# Nanobody substitutions against a helix-turn-helix regulator

The target is a helix-turn-helix transcriptional regulator from Actinomycetes: MTLMDTMTRPTLTRRERVVLARLDEEVTLEEIARELYVTRNTVKSQVRSVYRKLGISSRAEAVRAAKGLDLR

The starting nanobody, numbered sequentially along its chain, is: QVQLQESGGGLVQAGGSLRLSCAASGSISRIFIMGWYRQAPGKQRELVAAIYGKSVTDYANSVKGRFTISRDNAANTVYLQMNSLKPEDTAVYYCNVRLIDRGYRIYQYWGQGTQVTVSS

Co-folded model of the target and the binder:
């Protein structure tokens, strides 16, 4: 059985791209929130959304994906 | 619309080698992740190897040192060189690509799968 295409076409918003660009293996969500002048819950929500949209499940994978997207 | 064409699977003796290829064609925006996943009967699909952008790689622990992922960016093709194959590597191998367009839309495609069987 072969799966050729799953047509989920979410868009990374500007805020999501900014949050993704600031992720690394060590940074806390609170630190990102402080730098972006938003709440930690806002950052957490953005991170969850980015993981879903990119089809990833870990911080390490997100850092790699940001490099592949040339956000850093 | 992107099509993935996988090749290189088959039957091989333990200790042998195979090279998988996956070529992406069609209306191809920027591919930011290419990778190989595998699924053995009764098991969940698992990551084997992925390449992010041009050169950042990740490998499952069970294949490190034996498998090498690479890509030919000009040909939108990803390869998996599989050396020192073991019966435990027997599975259907699936190519996966993730693309981003100028509007930051994310697309994901899976290949049809190619069977790899390693006999003892």
């Amino acid at each position: 059985m072969t799966l050729m295409d799953t047509m989920t076409r979410p868009t990374l918003t500007r805020r999501e791209r900014v949050v993704l660009a600031r992720l690394d293996e060590e940074v806390t969500l609170e630190e990102i929130a402080r730098e972006l002048y938003v709440t930690r819950n806002t950052v957490k929500s953005q991170v969850r959304s980015v993981y879903r949209k990119l089809g990833i499940s870990s911080r390490a994978e997100a850092v790699r994906a940001a490099k592949g997207l040339d956000l850093r | 619309q992107v099509q993935l064409q996988e090749s290189g699977g088959g039957l091989v003796q333990a200790g042998g080698s195979l090279r998988l290829s996956c070529a992406a064609s069609g209306s191809i925006s920027r591919i930011f992740i290419m990778g190989w996943y595998r699924q053995a009967p009764g098991k969940q699909r698992e990551l084997v190897a992925a390449i992010y952008g041009k050169s950042v790689t990740d490998y499952a622990n069970s294949v490190k040192g034996r498998f090498t992922i690479s890509r030919d960016n000009a040909a939108n093709t990803v390869y998996l060189q599989m050396n020192s194959l073991k019966p435990e590597d027997t599975a259907v191998y699936y190519c996966n690509v993730r693309l981003i367009d100028r509007g930051y839309r994310i697309y994901q495609y899976w290949g049809q799968g190619t069977q790899v069987t390693v006999s003892s």

All structures and outcomes here are computed predictions, and none comes from a binding measurement.

## Trial 1: G53Y

What happens when G53, in the binder's CDR2, becomes tyrosine?

The modelled interface deteriorates. Glycine only grazes target G68, whereas tyrosine rests against it. However, binder R30 loses its hold on target L69 and D70, which probably outweighs the gain. The starting design remains the incumbent, the best so far.

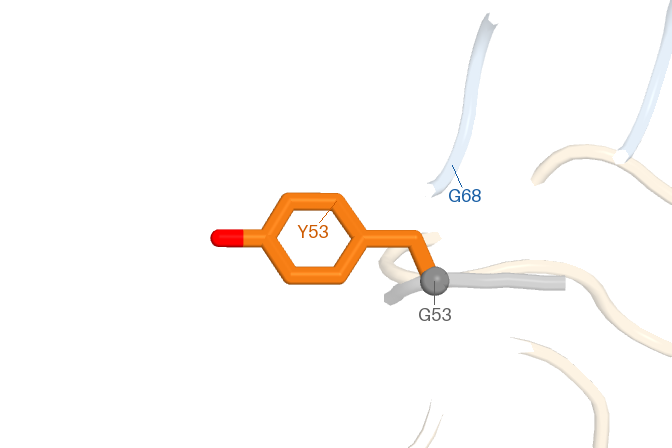
G53Y beside target G68, with the old side chain gray, the new one orange and target residues blue. The close-ups each come from a single predicted structure, whose polar contacts are dashed; the text follows the consensus of the predictions, so the two can differ.

## Trial 2: F32Q

How does glutamine fare in place of F32 in CDR1?

It makes the modelled interface deteriorate. Phenylalanine covers target L54, G68 and L69. Glutamine instead hydrogen-bonds to the target's D70 backbone, and the pose shifts, bringing binder D58 near the like-charged target E61. The leucines seem to prefer a nonpolar partner.

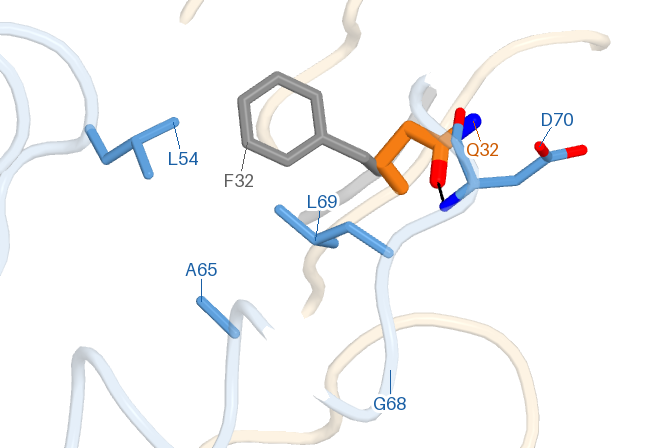
F32Q with target L54, G68, L69 and D70.

## Trial 3: I106M

What follows from exchanging I106 in CDR3 for methionine?

The modelled interface deteriorates sharply. Isoleucine touches target P10, L12 and L54, with a backbone-to-backbone hydrogen bond to P10. Methionine yields no reliable pose, suggesting that hydrophobicity alone is insufficient here.

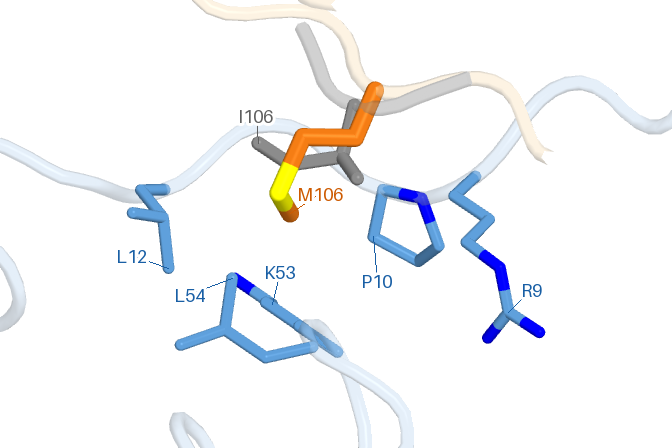
I106M with target P10, L12 and L54.

## Trial 4: Y104I

What does isoleucine do at CDR3 position 104?

Here the modelled interface deteriorates severely. Tyrosine lies against target R17 while its backbone bonds to that of target L12. The variant cannot be placed with confidence, perhaps because isoleucine lacks a flat ring to lay along the arginine.

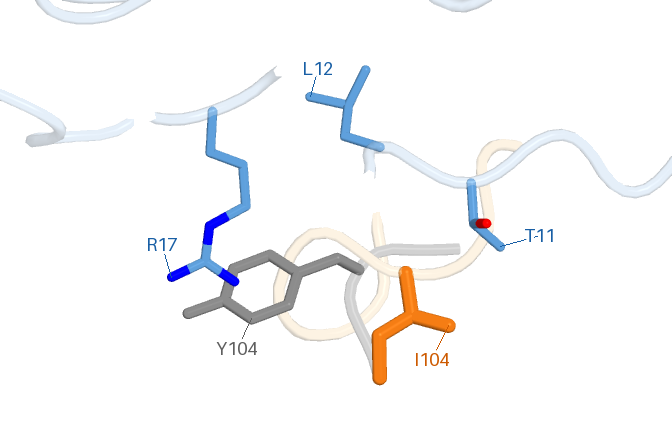
Y104I with target T11, L12 and R17.

## Trial 5: I100P

What is the effect of proline at CDR3 position 100?

The modelled interface deteriorates greatly. Isoleucine meets target L69, but the proline variant has no dependable pose. Proline restricts the backbone and removes an amide hydrogen, either of which could disturb the loop.

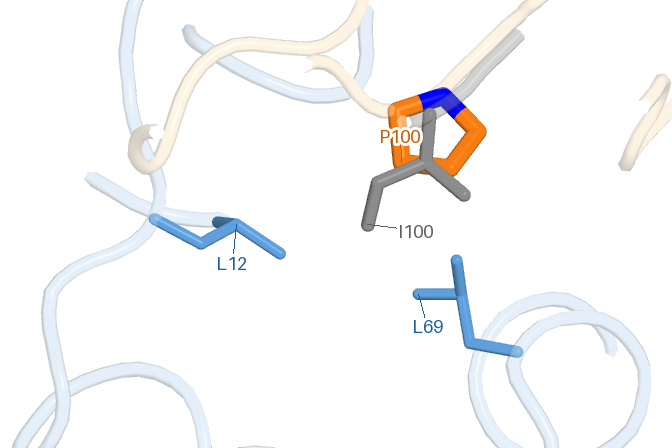
I100P laid onto the earlier design's pose, with target L12 and L69.

## Trial 6: I100V

And if the same isoleucine becomes valine?

The modelled interface improves, and I100V joins the incumbent. Both residues touch target L69, so the contacts do not explain the gain. Valine keeps the branched, nonpolar shape with one carbon fewer and may fit more comfortably.

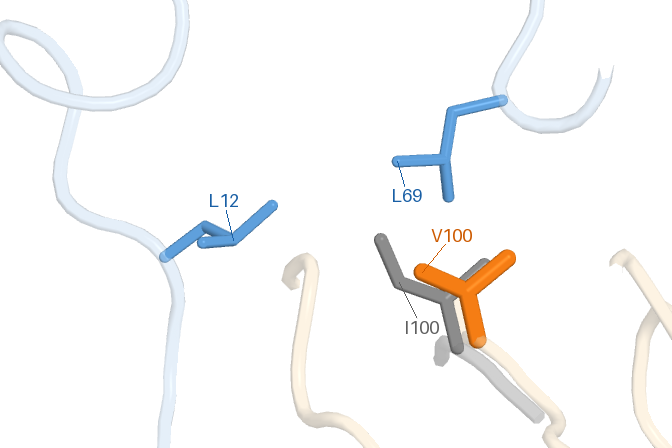
I100V with target L12 and L69.

## Trial 7: Y52H

How does histidine compare with Y52 in CDR2?

With histidine, the modelled interface deteriorates. The incumbent's tyrosine hydrogen-bonds to target E61 and leans on target R64. Histidine keeps only the R64 contact, probably because it lacks the reach of tyrosine's hydroxyl.

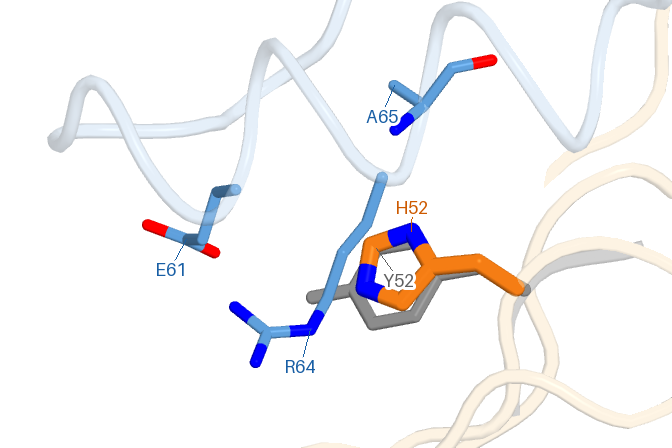
Y52H with target E61, R64 and A65.

## Trial 8: Y104L

What comes of trying leucine at binder position 104?

The modelled interface deteriorates steeply. Leucine preserves the backbone bond to target L12 and the contact with target R17. It trades tyrosine's contact with target L71 for one with L12, which binder I106 stops touching. Together with Y104I, this suggests that an aliphatic chain cannot replace the ring.

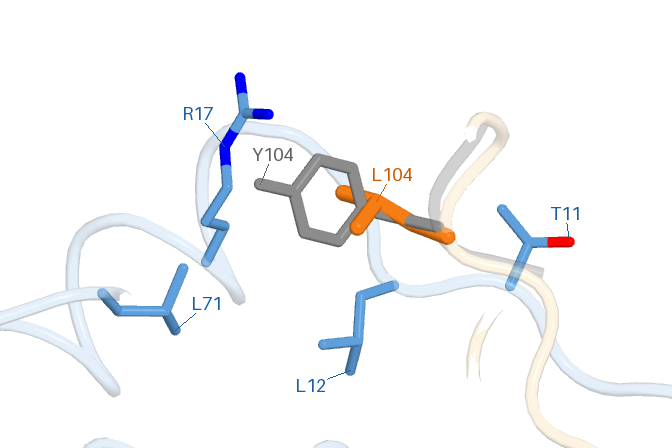
Y104L with target L12, R17 and L71.

## Trial 9: G53T

What does threonine bring to binder position 53?

The modelled interface is essentially unchanged, so the incumbent keeps glycine, which just brushes target G68. Threonine reaches target K67, while binder R30 loses a hydrogen bond to the G68 backbone. These effects may cancel, with threonine less disruptive than the bulkier tyrosine.

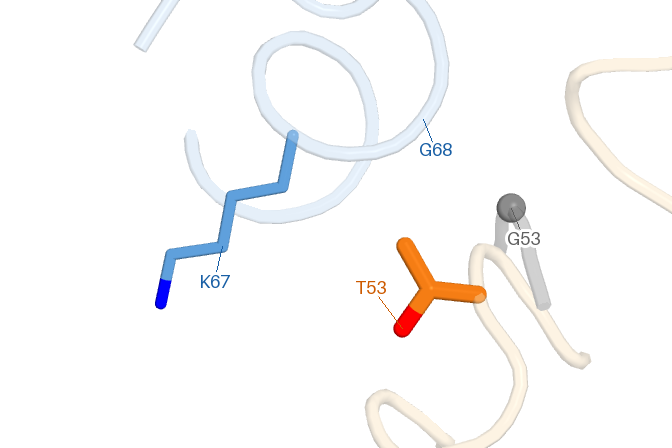
G53T with target K67 and G68.

## Trial 10: I106F

How does the design respond to phenylalanine at binder position 106?

Its modelled interface deteriorates sharply. The ring retains isoleucine's contacts and adds packing against target P10 and L69. But binder F32 loses target L54 and G68, and binder R98 loses its bond to the target's G55 backbone. The larger residue appears to gain contacts at its neighbours' expense.

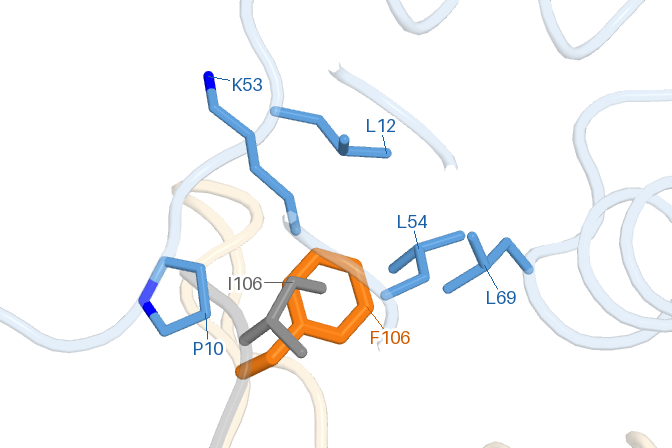
I106F with target P10, L12, L54 and L69.

## Trial 11: Y52I

What results when binder Y52 becomes isoleucine?

The modelled interface deteriorates heavily. Isoleucine touches target E61 and R64 but cannot make tyrosine's hydrogen bond to E61. The pose moves, binder D58 approaches E61, and binder R30 loses its salt bridge to target D70. Tyrosine's ring and hydroxyl may together hold the binder in position.

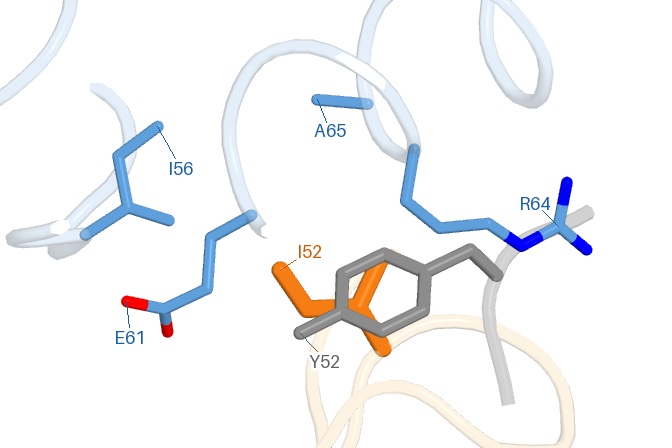
Y52I with target E61, R64 and A65.

## Trial 12: Y104F

What difference does removing the hydroxyl from binder Y104 make?

The modelled interface holds steady, and the incumbent stands. Like tyrosine, phenylalanine bonds through its backbone to target L12 and lies against target R17 and L71. The ring therefore seems to matter far more than the hydroxyl.

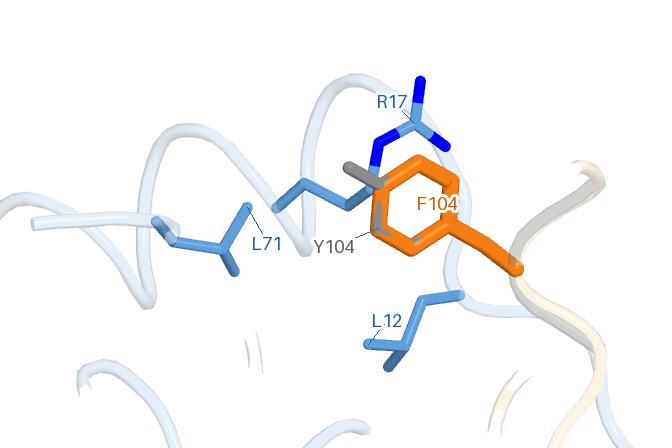
Y104F with target L12, R17 and L71.

## Trial 13: R30Y

How does tyrosine perform in place of R30 in CDR1?

This substitution makes the modelled interface deteriorate greatly. Arginine hydrogen-bonds to the backbone of target G68 and L69, rests on L69 and forms a salt bridge with target D70. Tyrosine keeps only the G68 bond. Exposed carbonyls at a helix end, beside an acid, plausibly suit a positive group with several hydrogen-bond donors.

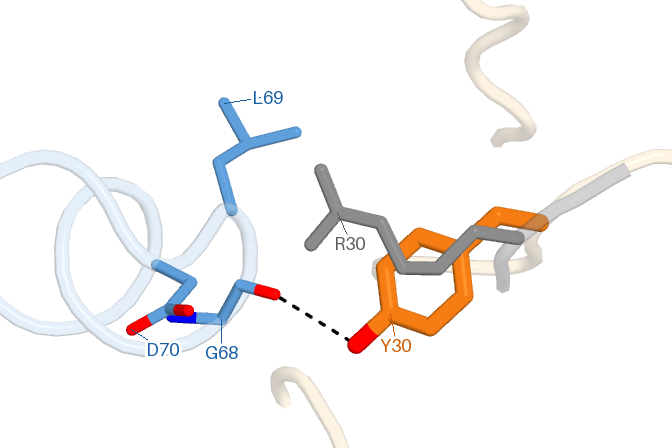
R30Y with target G68, L69 and D70.

## Trial 14: I106R

What happens with arginine at binder position 106?

The modelled interface deteriorates drastically. Isoleucine sits against target L12 and L54, whereas arginine gives no trustworthy pose. Charge probably suits these leucines poorly, and the methionine and phenylalanine results suggest that a compact shape matters too.

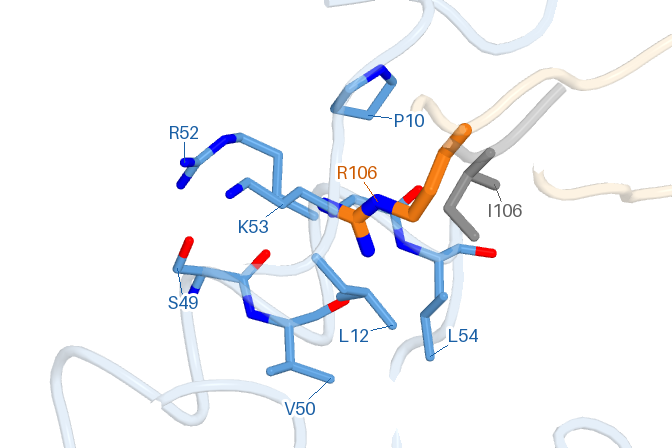
I106R laid onto the earlier design's pose, with target P10, L12, K53 and L54.

## Trial 15: Y107F

What does phenylalanine do in place of Y107 in CDR3?

It leaves the modelled interface much as it was. Either ring lies against target R9, so the hydroxyl appears dispensable. The incumbent retains tyrosine.

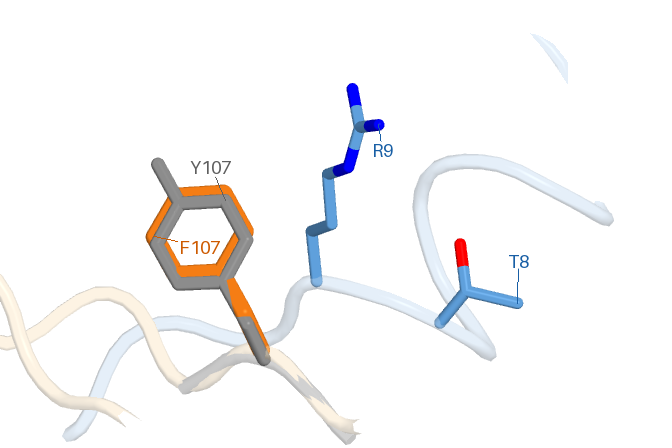
Y107F with target T8 and R9.

## Trial 16: D58L

What follows when D58 in CDR2 becomes leucine?

The modelled interface improves, and D58L enters the incumbent alongside I100V. Aspartate's salt bridge with target R64 disappears, but leucine nestles against both R64 and target E61. The backbone of binder T57 also gains a hydrogen bond to R64. Covering the carbon stems of these charged residues, and removing an acid near E61, may be worth more than the salt bridge.

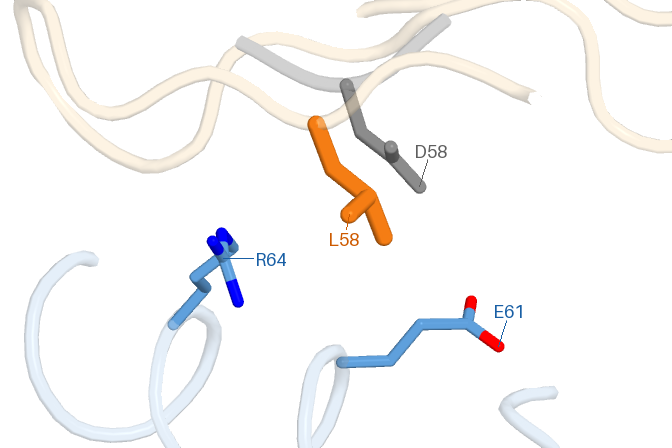
D58L with target E61 and R64.

## Trial 17: Y104W

How does tryptophan fare at binder position 104?

The modelled interface improves, so the incumbent takes on Y104W. Tryptophan keeps tyrosine's backbone bond to target L12 and its contacts with target R17 and L71, and adds packing against target L12 and L69. Binder I106 gives up L12, while binder Y52 gains a hydrogen bond to target E61. The broader ring probably covers this leucine-rich patch more fully.

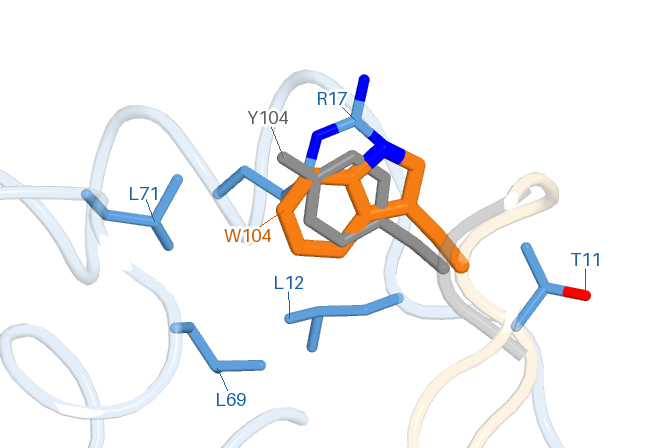
Y104W with target L12, R17, L69 and L71.

## Trial 18: R105Y

What is the effect of replacing R105 in CDR3 with tyrosine?

The modelled interface deteriorates, and arginine stays. Both side chains touch target R9, and tyrosine also reaches target T11, so the contacts leave this result unexplained.

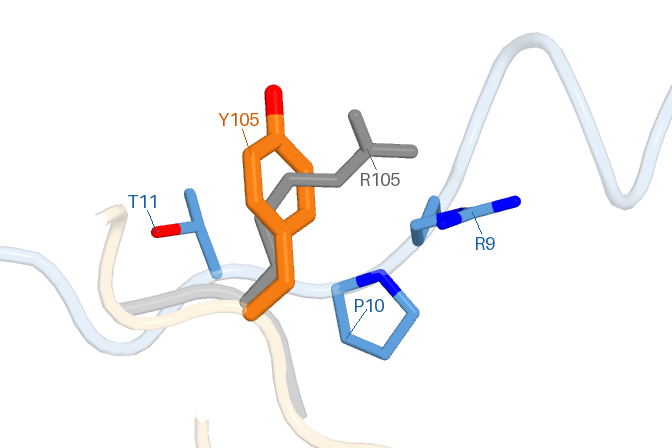
R105Y with target R9, P10 and T11.

## The resulting design

The best design carries D58L, I100V and Y104W. Its modelled interface is confidently predicted and greatly improved over the start.

Its sequence is: QVQLQESGGGLVQAGGSLRLSCAASGSISRIFIMGWYRQAPGKQRELVAAIYGKSVTLYANSVKGRFTISRDNAANTVYLQMNSLKPEDTAVYYCNVRLVDRGWRIYQYWGQGTQVTVSS

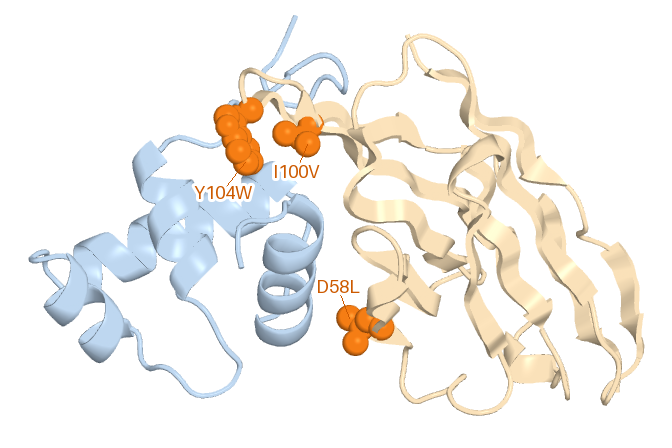
The whole final complex, with the target pale blue, the binder pale orange and the side chains that differ from the start as orange spheres.

## What this target wants

The predictions favor nonpolar cover for target L12, L54, L69 and L71. On the binder, that means phenylalanine at 32, a small branched valine at 100, isoleucine at 106 and an aromatic ring at 104, with tryptophan the best tried. The backbones of 104 and 106 pair with target L12 and P10.

Around this core, they favor binder R30 facing target D70 and the adjacent backbone, with binder Y52 and L58 against target E61 and R64. Binder R98, never varied, bonds to the backbone of target L54 and G55. Beside target R9, arginine is preferred to tyrosine at 105, while tyrosine or phenylalanine serves at 107.

The models disfavor proline at 100, aliphatic chains at 104, longer or bulkier residues at 106, glutamine at 32, tyrosine at 30 or 53, and histidine or isoleucine at 52. Extra contacts at one position are no guarantee of a better predicted interface, especially when its neighbours lose theirs.